Side-chain swaps in a minibinder against an EthD domain protein

The target was an EthD domain-containing protein from an Actinomycetes bacterium, possibly one domain of the full protein: MICFLSARRLKPGAFDDFRRAWEPERWPPEAIRAYHLSSPDDENLVVSFGLYEGGLADRERIRDGHGDDAGRLNRIADHVEETLLEGVFEVVEEVEPAGA

The starting design was an 87-residue minibinder: SERATPDLSDGRRVDLDIRREGDDLFATARADDIEIRLRFRRDPDGSSTLSATVVRPKGSPRDRRLIEALLVVAAAAVAIAVARARQ

A model of the two together, with the target as the first chain:
């Protein structure tokens, strides 16, 4: 399972426009769920978090599976004051041994 | 370090811990017998490294929804901590 994570500070009052610009043309079959999180203490801070089946080797194919990603990012940028964090990571599972 | 206990929509309470060690930011989210460990590091070239580990007891059922929820909470906590450090 891999995750695409972004933290952005939006221009004041821009959430609805951001959310509309953020919506992809399509969702690839690997898509599990996506979240937008905001803070009551900083209403312009938005964390976007997407979960996908697959590994890090699949990240470019998964990203391309949303359609015109370059155009989408350009539309998002109109509503963003600053990108604070951006990353892709794989979720690794560790199982505690029984009686090591 | 910062601690919080947010609630999930099913009423389960998450034990959340955030701490900084050098250039690393660690978030640990726990509920029931599952723990998510998230590490964030800003590299000197301006890039970011993120890693996540799910820790659960051997033989315990794999609760995919709880794992997803804990991962979201940990990731949000890291992102918020990064945002606060840049203000």
């Amino acid at each position: 399972m891999i995750c695409f994570l972004s933290a952005r500070r939006l221009k004041p009052g821009a959430f609805d426009d951001f959310r509309r610009a953020w919506e992809p043309e399509r969702w690839p079959p690997e898509a599990i769920r996506a979240y937008h999180l905001s803070s009551p203490d900083d209403e312009n801070l938005v964390v976007s978090f997407g979960l996908y089946e697959g590994g890090l080797a699949d990240r470019e194919r998964i990203r391309d599976g949303h359609g015109d990603d370059a155009g989408r990012l350009n539309r998002i940028a109109d509503h963003v004051e600053e990108t604070l964090l951006e990353g892709v990571f794989e979720v690794v599972e560790e199982v505690e041994p029984a009686g090591a | 370090s910062e601690r919080a206990t947010p609630d999930l929509s099913d009423g389960r309470r998450v034990d959340l811990d955030i701490r900084r060690e050098g250039d690393d930011l660690f978030a640990t989210a726990r509920a029931d017998d599952i723990e998510i460990r998230l590490r964030f590091r800003r590299d000197p070239d301006g890039s970011s490294t993120l890693s996540a580990t799910v820790v659960r007891p051997k033989g315990s059922p794999r609760d995919r929804r709880l794992i997803e929820a804990l991962l979201v909470v940990a990731a949000a906590a890291v992102a918020i901590a990064v945002a606060r450090a840049r203000q």

The site lay mostly on the target's β-strands. The binder's fifth strand paired with one of them, forming backbone hydrogen bonds to target Val92, Glu94 and Glu96. Its helix covered a hydrophobic face that included target Leu5, Leu37, Val47 and Phe49, with target Arg33 and Glu82 at the margins. All structures and binding effects here were model predictions, and measurements might tell a different story.

The first trial made the swap A75I, and the predicted outcome was a gain of affinity. Ala75, in the binder's helix, had rested against target Leu5 and Phe49, and isoleucine kept both partners. The larger hydrocarbon probably filled the space over this nonpolar face more completely than a methyl group could. The variant became the running best.

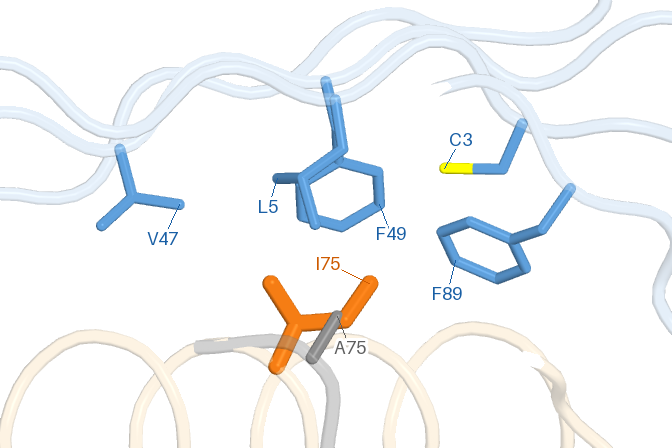
The A75I swap, with the old side chain gray, the new one orange, and target Cys3, Leu5, Val47, Phe49 and Phe89 blue. The close-ups each come from a single predicted structure, whose polar contacts are dashed; the text follows the consensus of the predictions, so the two can differ.

Made together, L38A and R56F probably impaired binding severely, according to the model. Leu38, in the binder's fourth strand, had touched target Phe89, while Arg56, in its fifth, had formed a salt bridge with target Glu93. The variant could not be placed reliably on the target. Shrinking the hydrophobic side chain or removing the charge could each have been responsible, and neither swap was kept.

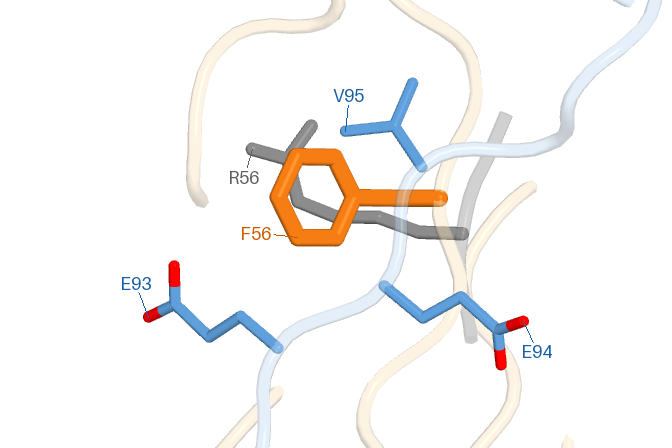
The R56F swap beside target Glu93, Glu94 and Val95.

For the V82Y variant, the predicted affinity declined sharply. Val82, late in the binder's helix, had only grazed target Leu84. Tyrosine lay against target Leu85, and elsewhere binder Lys58 lost contact with target Pro97. These modest changes did not explain so large a decline. Valine stayed.

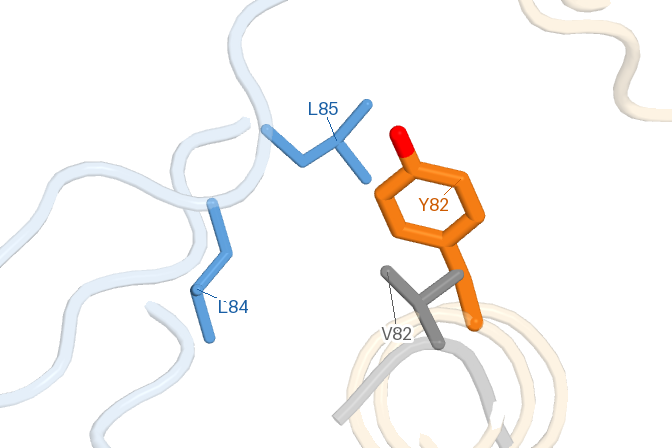
The V82Y swap beside target Leu84 and Leu85.

For the binder carrying S48V and E68W, the modelled association was strongly disfavored relative to the running best. Ser48, in the binder's fifth strand, had brushed target Leu85 and Glu86. Glu68, in its helix, had done much more, pairing with target Arg33, hydrogen bonding to Tyr35 and touching Leu51. Removing the glutamate seemed the likelier cause, but the variant gave no dependable complex and the effects could not be separated. Both swaps were dropped.

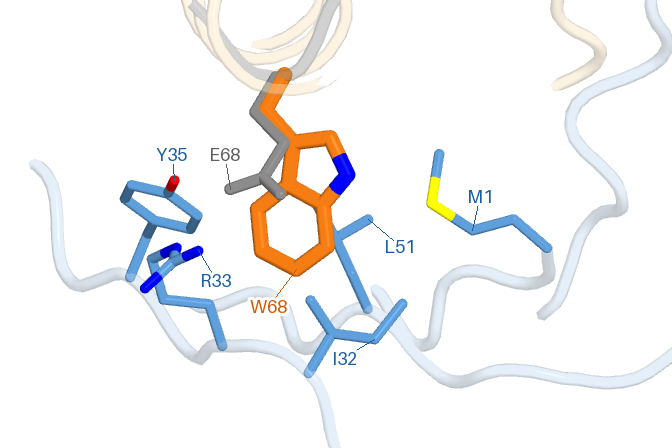
The E68W swap laid onto the earlier design's pose, with target Met1, Ile32, Arg33, Tyr35 and Leu51.

For E68T alone, the prediction was much worse binding, with no clear position for the binder. Threonine is short and uncharged, so it could not reproduce the salt bridge to target Arg33 and probably offered little surface in exchange. Its branching near the backbone also tends to suit helices poorly. The running best was unchanged.

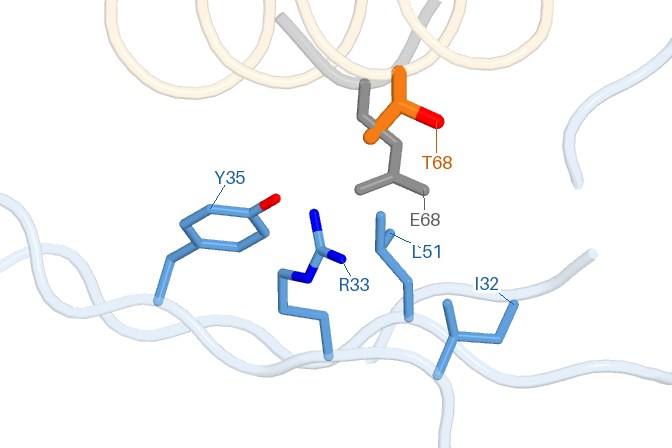
The E68T swap beside target Ile32, Arg33, Tyr35 and Leu51.

The next trial combined I80V and R86Y, and the predicted outcome was a large loss of affinity. In the binder's helix, Ile80 had made only glancing contact with target Leu45, whereas Arg86 had formed a salt bridge with target Glu82 and leaned on Leu84. Tyrosine could not supply that positive charge, a plausible cause, although the smaller side chain at position 80 might also have mattered. No trustworthy complex emerged, and the pair was discarded.

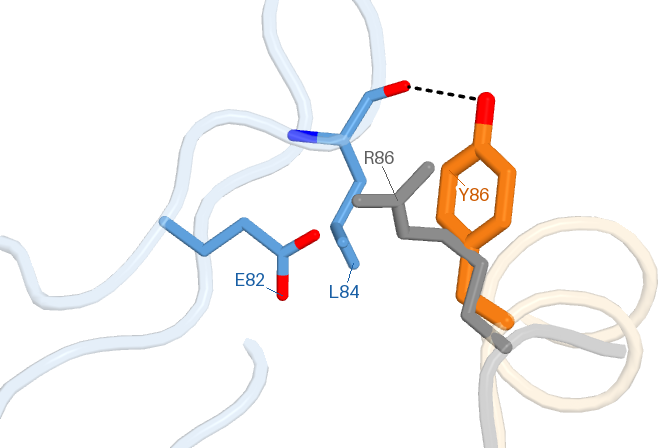
The R86Y swap beside target Glu82 and Leu84.

R56E was predicted to impair binding greatly. The swap replaced the binder's salt bridge to target Glu93 with a negative charge beside an acidic strand, and the model found no settled arrangement. Glutamate could in principle still make the backbone hydrogen bonds to target Glu94 and Glu96, so the result pointed to side-chain charge. Arginine was retained.

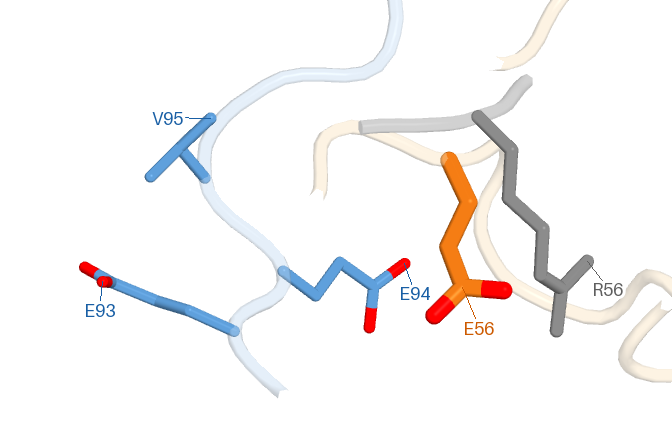
The R56E swap beside target Glu93, Glu94 and Val95.

For the variant with T53V and R65E, the computed affinity improved. Val53, in the binder's fifth strand, touched target Glu94 as threonine had, and valine generally suits β-strands. In the binder's helix, Arg65 had sat close to the equally positive target Arg33, whereas Glu65 made no lasting target contact. Relief of repulsion, a steadier strand or both could have explained the gain. Both swaps entered the running best.

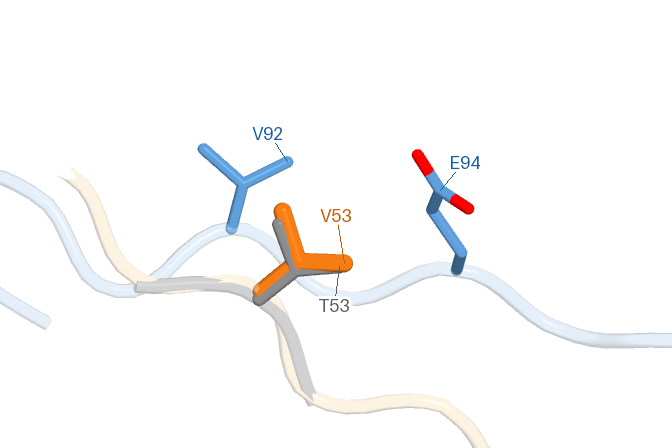
The T53V swap beside target Val92 and Glu94.

For the binder carrying E68Y, the predicted association was about on par with the running best. Tyrosine gave up the salt bridge to target Arg33 and the hydrogen bond to Tyr35, but spread across target Met1, Ile32, Arg33 and Leu51. Meanwhile, binder Glu65 took over the pairing with Arg33. Broader contact and a substitute charge partner, which the earlier threonine and tryptophan variants had lacked at position 65, apparently balanced the losses. Glu68 remained in the running best.

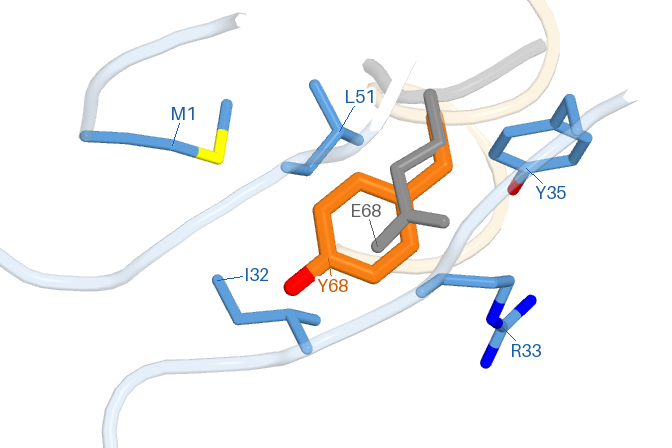
The E68Y swap beside target Met1, Ile32, Arg33, Tyr35 and Leu51.

For F40Q, the model's verdict was better binding. In the binder's fourth strand, glutamine touched target Leu85 just as phenylalanine had. Around that same leucine, binder Val82 gained a contact and binder Leu50 lost one. This suggested a local adjustment, though the contacts did not show why a polar side chain should be preferred. Gln40 was carried forward.

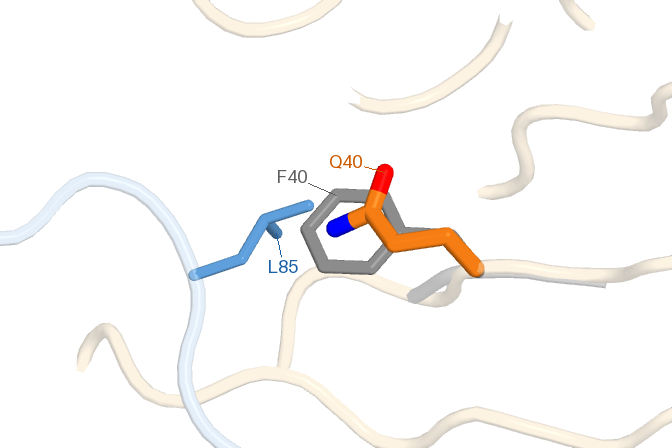
The F40Q swap beside target Leu85.

Another trial paired R56Q with A79I, and the predicted outcome was a steep loss of affinity. Glutamine removed the charge that had attracted target Glu93. In the binder's helix, Ala79 had sat against target Val47, where isoleucine may have been too bulky. With no reliable structure, neither explanation could be singled out, and both swaps were set aside.

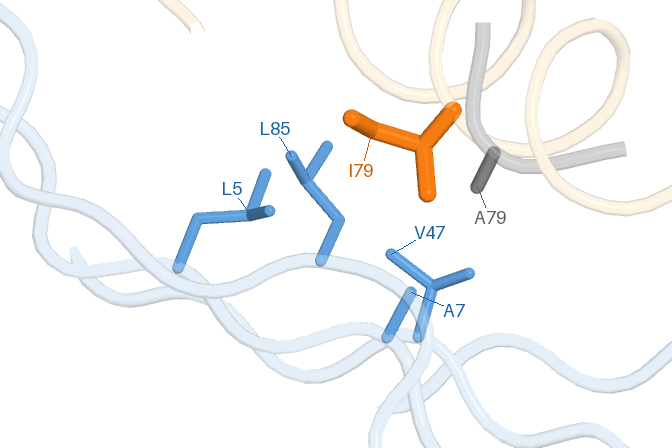
The A79I swap beside target Leu5, Ala7, Val47 and Leu85.

V82P was expected to weaken binding drastically, and the model could not position the variant with confidence. Binder Val82 had by then been resting on target Leu85. Proline lacks the backbone hydrogen needed for helical bonding and may have distorted the helix. Since tyrosine had also fared badly, the position seemed to prefer a compact residue compatible with a helix, and valine was kept.

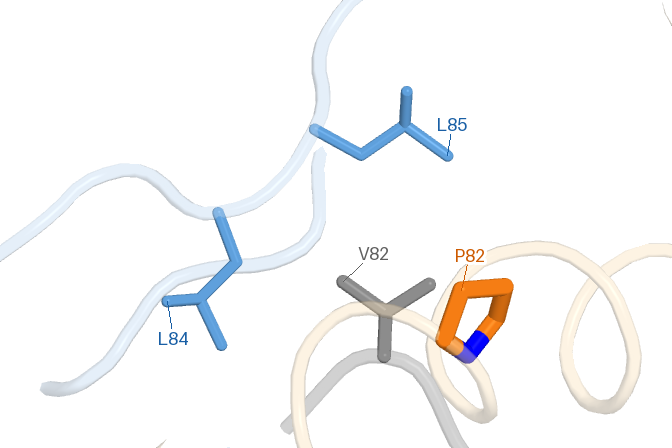
The V82P swap beside target Leu84 and Leu85.

For the R62L variant, the predicted affinity held roughly steady. Arg62, in a binder loop, had lain against target Glu93 and formed a salt bridge with it, while leucine found no consistent partner. This bridge appeared dispensable, perhaps because binder Arg56 already engaged the same glutamate. The swap was not adopted.

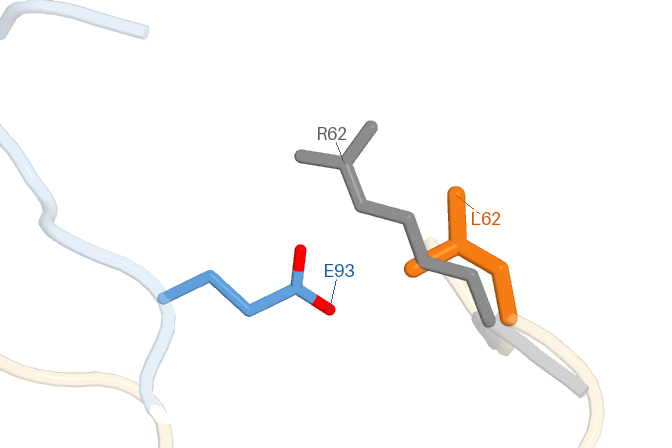
The R62L swap beside target Glu93.

For the binder carrying L50F and E68Y, the modelled association was favored over the running best. Leu50, in the binder's fifth strand, had contacted target Leu5 and Phe89; phenylalanine kept both and also reached Leu85 and Gly87. Binder Tyr68 again traded its predecessor's polar bonds for contact with target Met1, Ile32, Arg33 and Leu51, and binder Glu65 again paired with Arg33. The earlier neutral result for E68Y suggested that the ring at position 50 supplied the gain by covering more nonpolar surface, but L50F was never tried alone. Both swaps were carried forward.

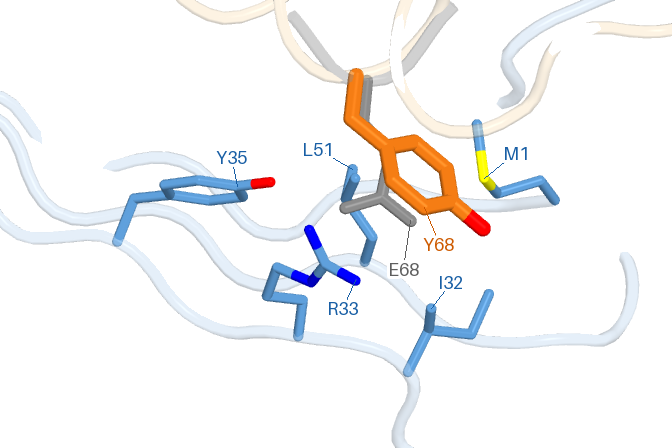
The E68Y swap among target Met1, Ile32, Arg33, Tyr35 and Leu51.

For R37H with A52P, the forecast was far worse binding. Arg37, in the binder's fourth strand, had only skimmed target Glu96. Ala52, in its fifth, had nestled against target Phe89 and Val91 and shared a backbone hydrogen bond with Val92. Proline cannot donate such a bond and plausibly disrupted the strand pairing, though the histidine could not be cleared. The complex was poorly defined, and neither swap survived.

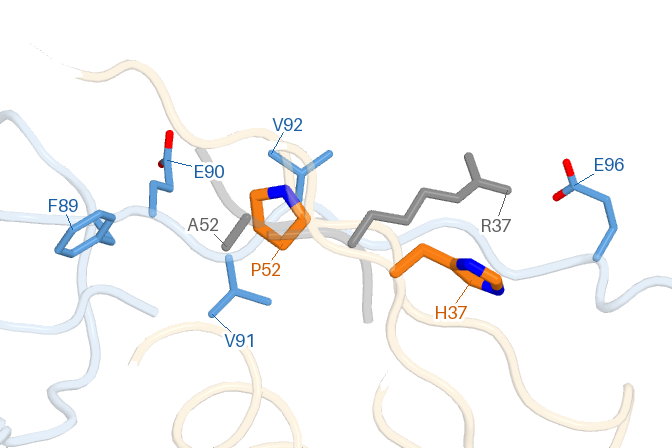
The A52P and R37H swaps beside target Phe89, Glu90, Val91, Val92 and Glu96.

L71D was predicted to damage binding severely. Leu71, in the binder's helix, had lain against target Leu51 and Val91. Aspartate would have brought a charge into these oily surroundings, probably at a high cost in lost hydration. No convincing bound arrangement appeared, and leucine stayed.

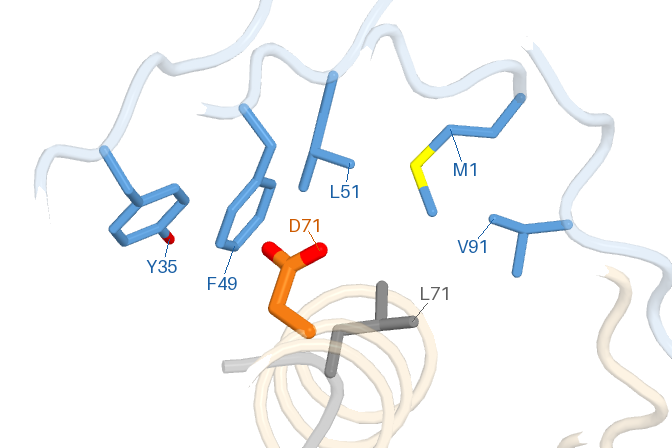
The L71D swap laid onto the earlier design's pose, with target Met1, Tyr35, Phe49, Leu51 and Val91.

For the K58E variant, the computed affinity was essentially unchanged. This binder loop residue lost touch with target Pro97 but kept its contact with Val95 and its backbone hydrogen bond to Glu96. Neither required a positive side chain, which probably explained why charge reversal was tolerated. The running best kept lysine.

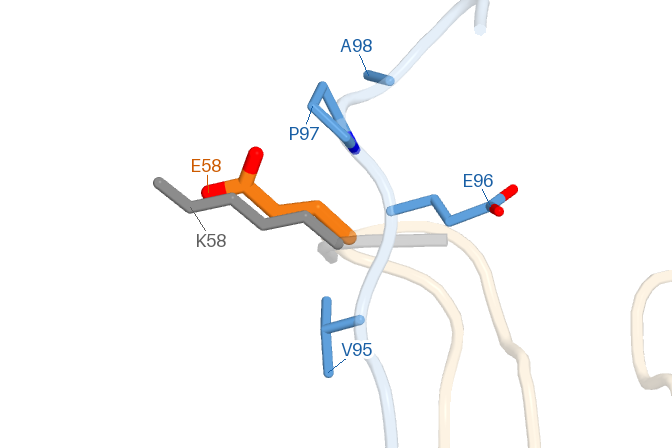
The K58E swap beside target Val95, Glu96, Pro97 and Ala98.

The next trial joined R56N and R64W, and the predicted outcome was a large loss of affinity. Arg64, in the binder's helix, had by then scarcely reached target Glu53, while binder Arg56 still paired with target Glu93. The variant had no reliable placement. Its decline matched every other removal of Arg56, although the bulky tryptophan might have contributed. Both swaps were rejected.

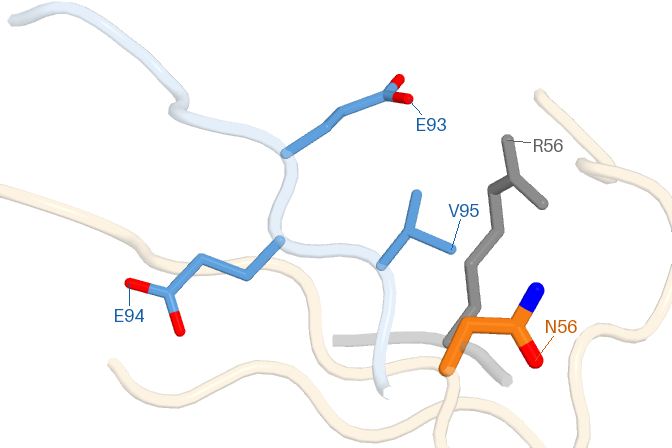
The R56N swap laid onto the earlier design's pose, with target Glu93, Glu94 and Val95.

Together, A27L and E65R probably impaired binding greatly, by the model's estimate. Ala27, in the binder's third strand, had no regular target contact, so leucine there might have disturbed the binder's own fold. Arginine at position 65 removed the salt bridge to target Arg33 and restored a like charge. No dependable structure distinguished these possibilities, and the running best stood.

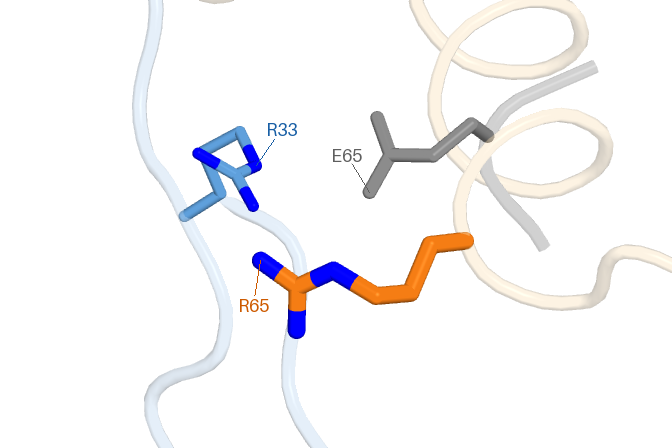
The E65R swap beside target Arg33.

The best design overall carried F40Q, L50F, T53V, R65E, E68Y and A75I. Its interface was modelled with confidence, and it was predicted to bind far better than the start.

Its sequence was: SERATPDLSDGRRVDLDIRREGDDLFATARADDIEIRLRQRRDPDGSSTFSAVVVRPKGSPRDRELIYALLVVAIAAVAIAVARARQ

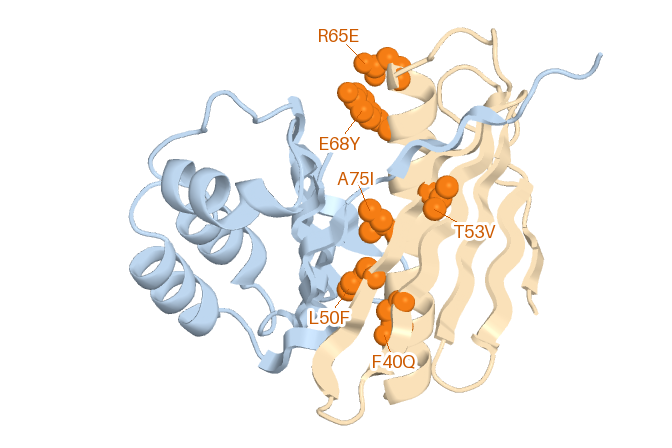
The whole final complex, with the target pale blue, the binder pale orange and the side chains that differ from the start as orange spheres.

Taken together, the predictions favored a binder that paired a regular strand with target Val92 through Glu96 and covered the neighboring hydrophobic face. On that binder strand they favored Phe50 against target Leu5 and Phe89, Ala52 with its backbone free to bond, and positive Arg56 opposite target Glu93. Binder Val53 and Gln40 accompanied gains for less certain reasons. In the binder's helix they favored nonpolar Leu71 and Ile75, compact Val82, and an acidic partner for target Arg33, supplied either by Glu68 or by Glu65 alongside Tyr68. Binder Leu38, Val72, Ala79 and Ala83 added nonpolar contacts, and Arg86 paired with target Glu82, though none was tested alone. The predictions disfavored negative charge at binder positions 56 and 71, threonine in place of Glu68, tyrosine at 82, and variants with proline in the paired strand or helix. The positive charges at loop positions 58 and 62 could each be changed with little predicted effect.